Q: The target is an ArsR family transcription regulator from Bacillales: MQDIFKAMADPTRREIISILIQQDLTVKEINKRINIPDSTLSHHLEILYRSGLVSKRRSGTFILYSASLSVLEEFIAFISLKFTKT

The starting nanobody is: QVQLVESGGGLVQAGGSLRLSCAASGSAVSENSFGWYRQAPGKQRELVAAILKLGNLDYADSVKGRFTISRDNAKNTVYLQMNSLKPGDTAVYYCNLVSVRPLIVSEYWGQGTQVTVSS

A model of the two together, with the target as the first chain:
Amino acid sequence: MQDIFKAMADPTRREIISILIQQDLTVKEINKRINIPDSTLSHHLEILYRSGLVSKRRSGTFILYSASLSVLEEFIAFISLKFTKT
Amino acid sequence: QVQLVESGGGLVQAGGSLRLSCAASGSAVSENSFGWYRQAPGKQRELVAAILKLGNLDYADSVKGRFTISRDNAKNTVYLQMNSLKPGDTAVYYCNLVSVRPLIVSEYWGQGTQVTVSS
Repeated sequence: MQDIFKAMADPTRREIISILIQQDLTVKEINKRINIPDSTLSHHLEILYRSGLVSKRRSGTFILYSASLSVLEEFIAFISLKFTKT
Repeated sequence: QVQLVESGGGLVQAGGSLRLSCAASGSAVSENSFGWYRQAPGKQRELVAAILKLGNLDYADSVKGRFTISRDNAKNTVYLQMNSLKPGDTAVYYCNLVSVRPLIVSEYWGQGTQVTVSS
């Protein structure tokens, strides 16, 4: 859970998640929306990947990133249980 | 129709143990996240223990090392094993189910079970 919170603490990473919830995208397609240096985007994607908030798969010759709905749902459930029932 | 039925409460001496059960119907415990809460008279309801859909656990500091939340998918039941009970654990204990799909939160509560710890 701590790694998920750390990954969510950055506004660029939150924007990447928002984009990927709507559609699976390649790195190039993500950067058309975010428009940051490639090395910076690769760093953000690695943090998101290691936290489990995004996953990746091979599709032909390229890699598609997707938001992990199950990990997002876990995060939302934790917030609900911890902070909204008292 | 999701329903939760708590059981296993009662009167126990300090240092004793109880196991609370939360029997679910209308939804699988493997597909949901659960919390055990307690409320003593005149106090706010507090989260005691949580088990998330993917298996992550959370405990209140006051019960760490003494209480264990678990689930049995075959019996569709969530448990709270309470060991080394103290008079301060006296409360009504509630089970809560949280369903997040597809990012919409739904919640369901049981009726509660009384736990009374005598000194």

A: All structures and outcomes here are computed predictions about the interface, not measurements.

Q: Numbering each chain sequentially, binder L52 in CDR2 rests on target E74, A77 and F78, while G55 grazes E74. Is the L52E/G55D variant a stronger binder?

A: No, it is predicted to be far weaker, with no reliable binding position. Two new negative charges near target E74 probably repel it.

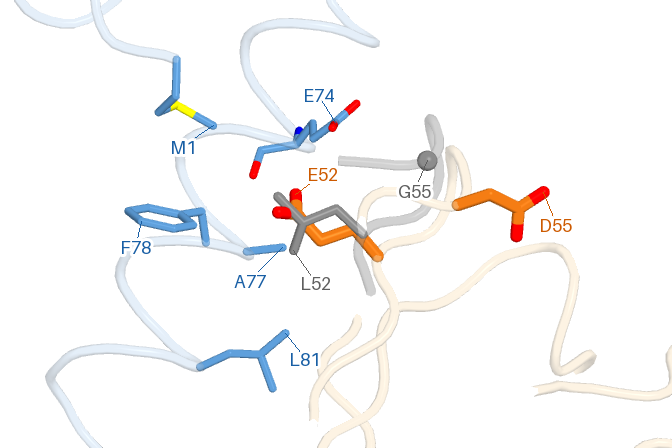
L52E/G55D near target E74, A77 and F78, with old side chains gray, new ones orange and target residues blue. Throughout, dashed lines are the polar contacts of just the one model drawn; the text goes by what most predictions agree on, which may be fewer bonds.

Q: In CDR1, S33 brushes target E74, A77 and L81, and F34 brushes L81. True or false: S33N/F34L would favor binding.

A: False; it is predicted to disfavor binding. N33 settles against target A77, but binder K53 and L54 each lose a contact, suggesting that CDR2 shifts.

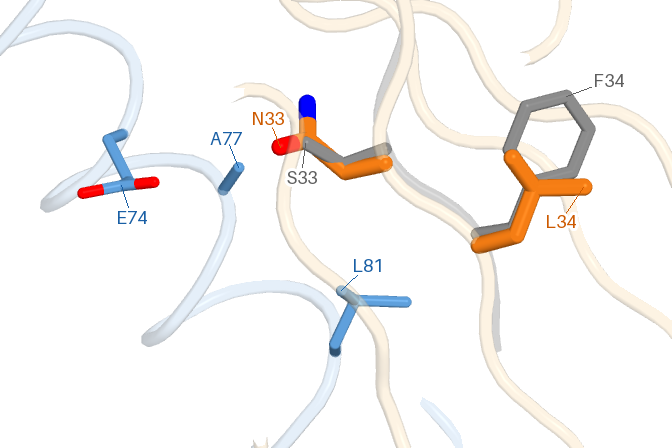
S33N/F34L near target E74, A77 and L81.

Q: Binder G35 just reaches target L81. How does G35S look for binding?

A: Very poor; predicted binding deteriorates sharply, and no convincing complex forms. There may be no room for even a small side chain.

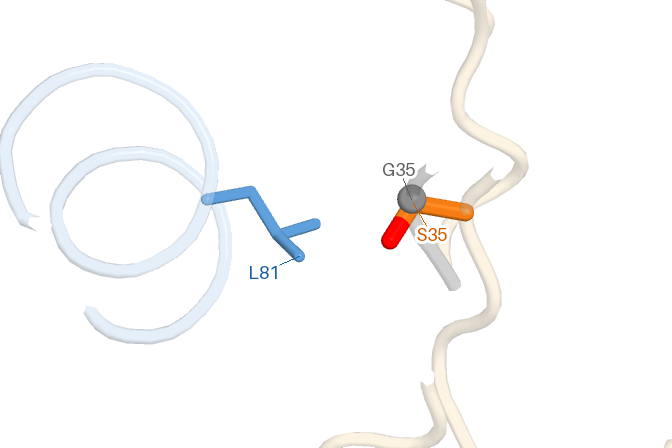
G35S beside target L81.

Q: In CDR3, V100 lies against target E73, I76 and A77, and E107 forms a salt bridge with target K85. Is V100Y/E107N a stronger binder?

A: No, it is modelled as much weaker, with no dependable placement. Tyrosine's bulk, the lost charge or both could be responsible.

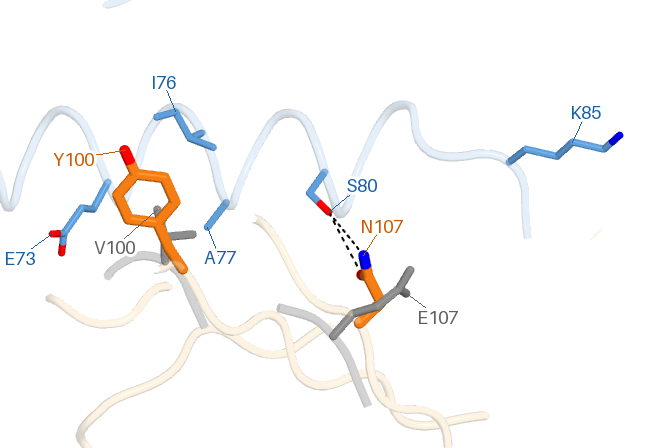
V100Y/E107N near target E73, I76, A77 and K85.

Q: P102 in CDR3 skims target E73. True or false: P102R would favor binding.

A: True, in the prediction, and it becomes the template for further mutations. R102 gains a backbone hydrogen bond to target E73, perhaps because removing proline frees the loop.

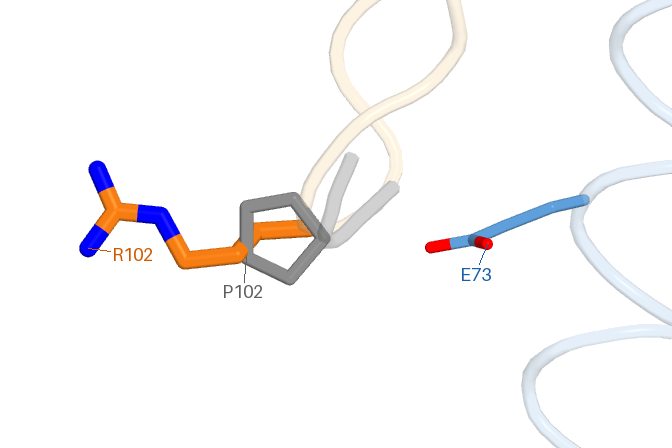
P102R beside target E73.

Q: Binder S33 and F34 lightly touch the target helix around L81. How does S33T/F34D look?

A: Very poor; predicted binding falls steeply, leaving the pose uncertain. Position 34 usually faces a nanobody's core, where aspartate could destabilize the fold.

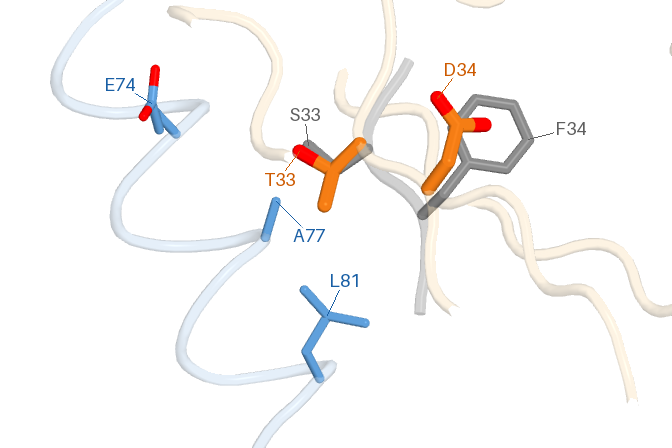
S33T/F34D near target E74, A77 and L81.

Q: Binder R102 has that backbone bond to target E73. Is R102G a stronger binder?

A: No, it is expected to bind about as well, so the template keeps arginine. Glycine makes the same bond, suggesting that the backbone matters more here than the charge.

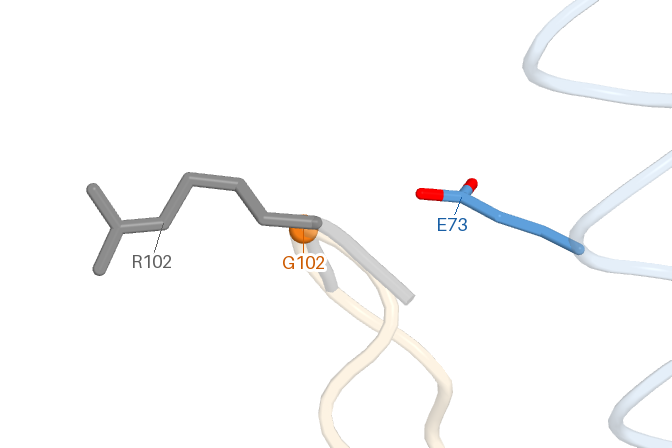
R102G beside target E73.

Q: Binder L52 contacts target E74, A77 and F78; D58 meets target F78 and pairs with K82. True or false: L52F/D58A would favor binding.

A: False; modelled binding weakens. F52 additionally reaches target L81, but A58 makes no lasting contact, and binder K53 and L54 lose contacts. The extra packing probably cannot repay these losses, including the salt bridge.

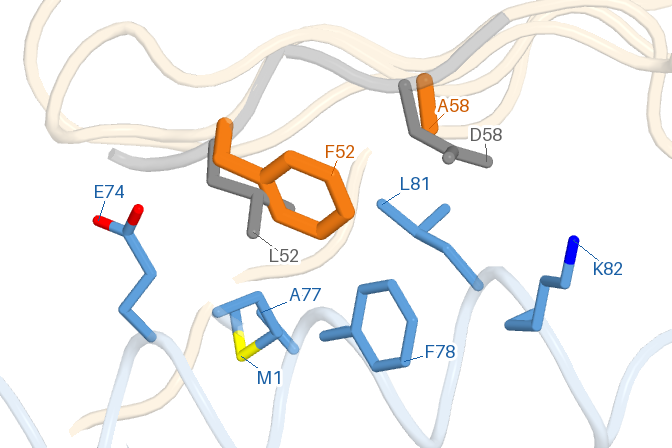
L52F/D58A near target E74, F78, L81 and K82.

Q: Binder F34 grazes target L81, while L54 covers target S70, V71 and E74, with a backbone bond to E74. How does F34M/L54F look?

A: Poor; computed binding deteriorates. M34 remains peripheral, F54 misses target V71, and binder L52 and K53 lose contacts with target A77 and E74, respectively. Either mutation might unsettle CDR2.

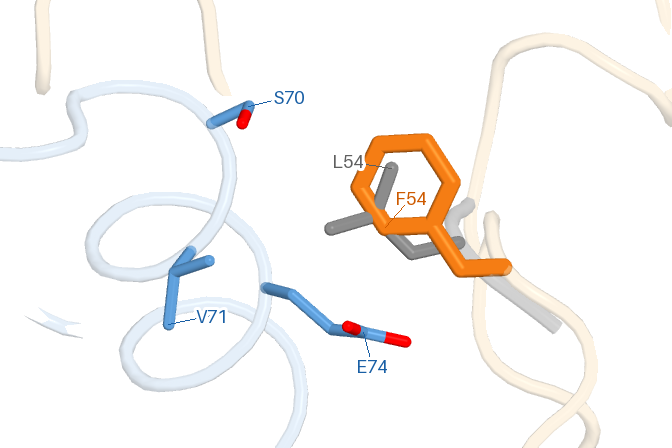
L54F near target S70, V71 and E74.

Q: Binder G35 borders target L81, and L52 sits on target E74, A77 and F78. Is G35Q/L52M a stronger binder?

A: No, it is predicted to be far weaker, without a credible docking position. As with G35S, crowding is plausible, though methionine may contribute.

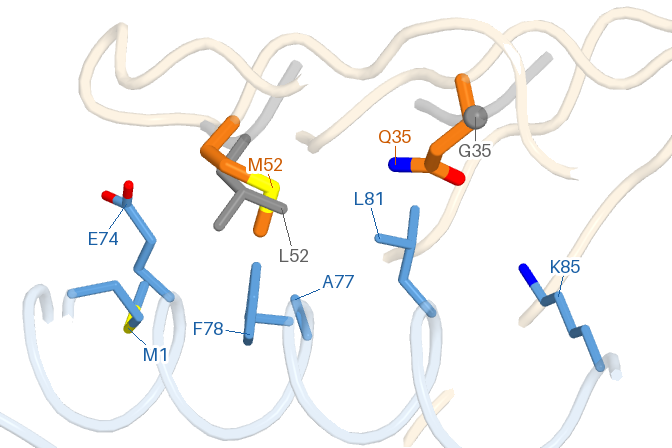
G35Q/L52M near target E74, A77, F78 and L81.

Q: Binder K53 and R102 make backbone bonds to target E74 and E73, respectively. True or false: K53S/R102N would favor binding.

A: True, by prediction, and this becomes the template. Both bonds fade to glancing contacts, binder N56 gains packing against target E74, and binder L52 leaves target A77. These changes don't readily explain the gain.

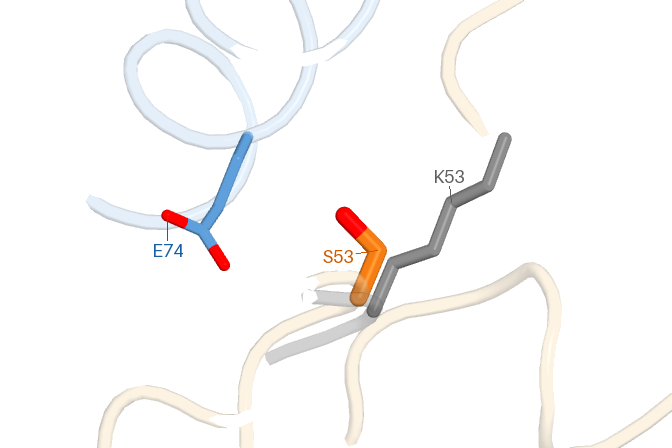
K53S beside target E74.

Q: In CDR3, L103 brushes target L72, E73 and I76, and E107 pairs with target K85. How does L103F/E107D look?

A: Promising: predicted binding improves, and both mutations join the template. F103 presses against target E73 and I76, while the shorter D107 keeps the salt bridge. The ring may cover the helix better, but neither mutation is tested alone.

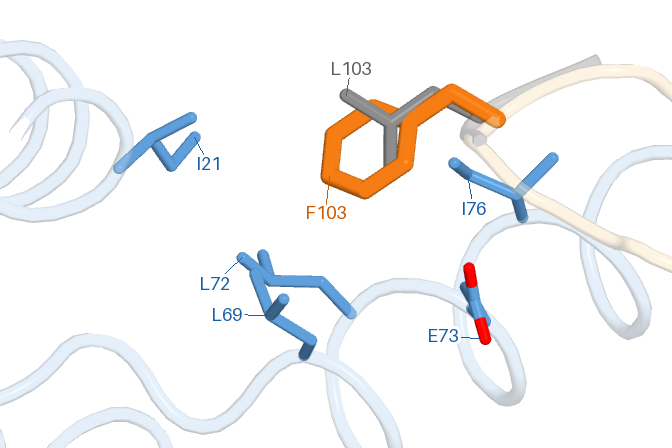
L103F near target L72, E73 and I76.

Q: Binder L52 now touches target M1, E74 and F78, and D58 still engages target F78 and K82. Is L52T/D58N a stronger binder?

A: No, it is modelled as far weaker. T52 hydrogen-bonds to target E74 and N58 to target K82, but the salt bridge disappears, and framework Y37 and R45 lose contacts around target L81 and K85. Neutral polar groups seem poor substitutes for hydrophobic bulk and charge.

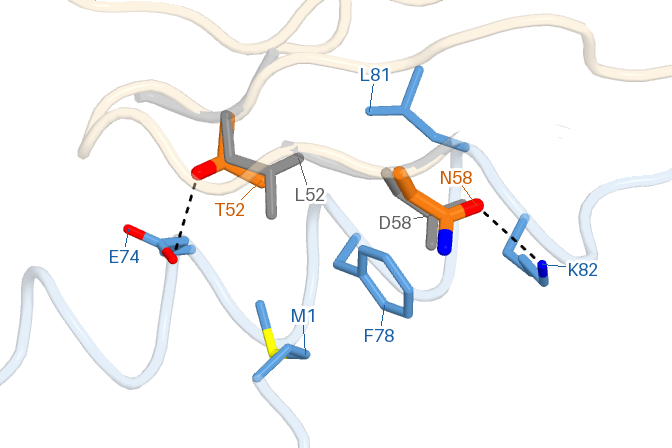
L52T/D58N near target E74, F78 and K82.

Q: Binder V100 nestles among target E73, I76 and A77. True or false: V100R would favor binding.

A: False; it is predicted to disfavor binding strongly. Arginine gains a salt bridge to target E73 but abandons I76 and A77. Compact hydrophobic packing appears more valuable here.

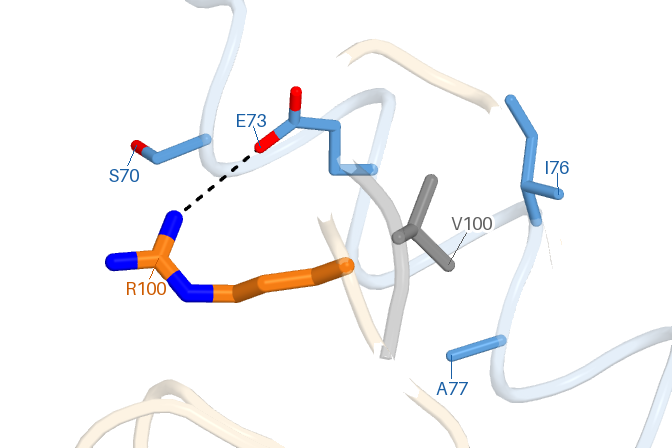
V100R near target E73, I76 and A77.

Q: Binder G55 skims target E74, and D107 pairs with target K85. How does G55M/D107G look?

A: Very poor; computed binding drops sharply. M55 adds little, G107 has no stable contact, and binder Y37, R45 and N96 lose their hold on target K85. Despite new contacts with target T86, losing the acid probably loosens this cluster.

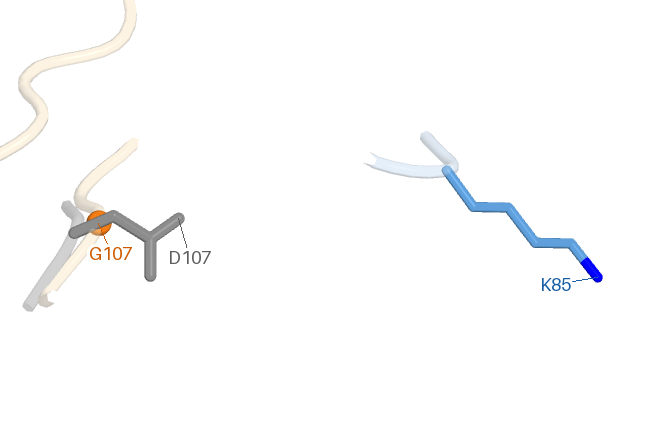
D107G beside target K85.

Q: Binder N96 hydrogen-bonds to target K85, and V105 grazes target I76 and S80. Is N96W/V105T a stronger binder?

A: No, it is expected to be much weaker. T105 stays marginal, while W96 reaches target L81, T84 and T86. Target K85 loses interactions with binder positions 37, 45, 96 and 107, suggesting that tryptophan displaces it.

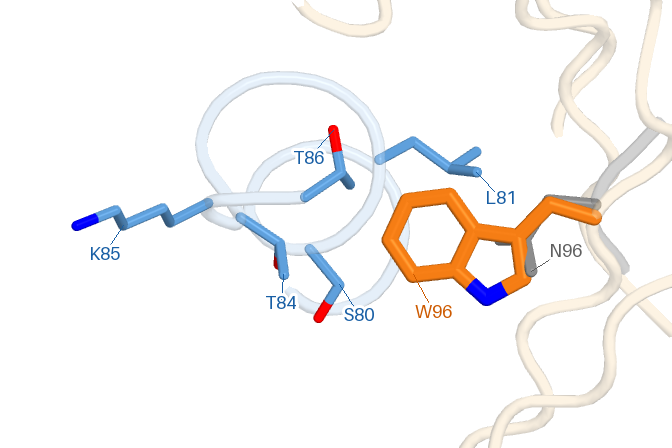
N96W near target L81, T84, K85 and T86.

Q: Which design comes out best overall?

A: The one carrying K53S/P102N/L103F/E107D, predicted to bind far better than the start, with a confidently modelled interface: QVQLVESGGGLVQAGGSLRLSCAASGSAVSENSFGWYRQAPGKQRELVAAILSLGNLDYADSVKGRFTISRDNAKNTVYLQMNSLKPGDTAVYYCNLVSVRNFIVSDYWGQGTQVTVSS

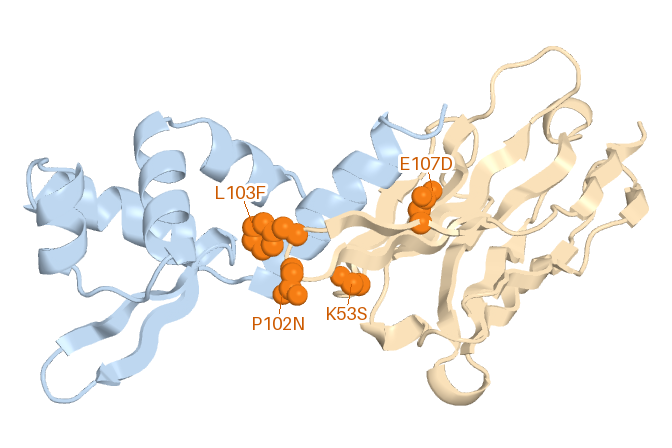
The final complex, with the target pale blue, the binder pale orange and mutated side chains as orange spheres.

Q: What does this target want from a binder?

A: The predictions favor hydrophobic cover along the target helix from S70 to K82: binder L47, L52 and L54, compact valines at 98 and 100, and Y37 against target L81. F103 extends that cover, though its benefit is seen only alongside D107.

They also favor polar anchors: binder N56 at target E74, D58 at target K82, and an acid at 107 joining Y37, R45, N96 and W109 around target K85. Binder position 102 accepts arginine, glycine or asparagine, each able to make a backbone bond to target E73, as N102 does in the final complex.

They argue against proline at binder position 102, a side chain at 35, arginine at 100 and, less certainly because the mutations come in pairs, replacing F34 or L52 or enlarging N96. New contacts do not appear to compensate for disturbing the cluster around target K85.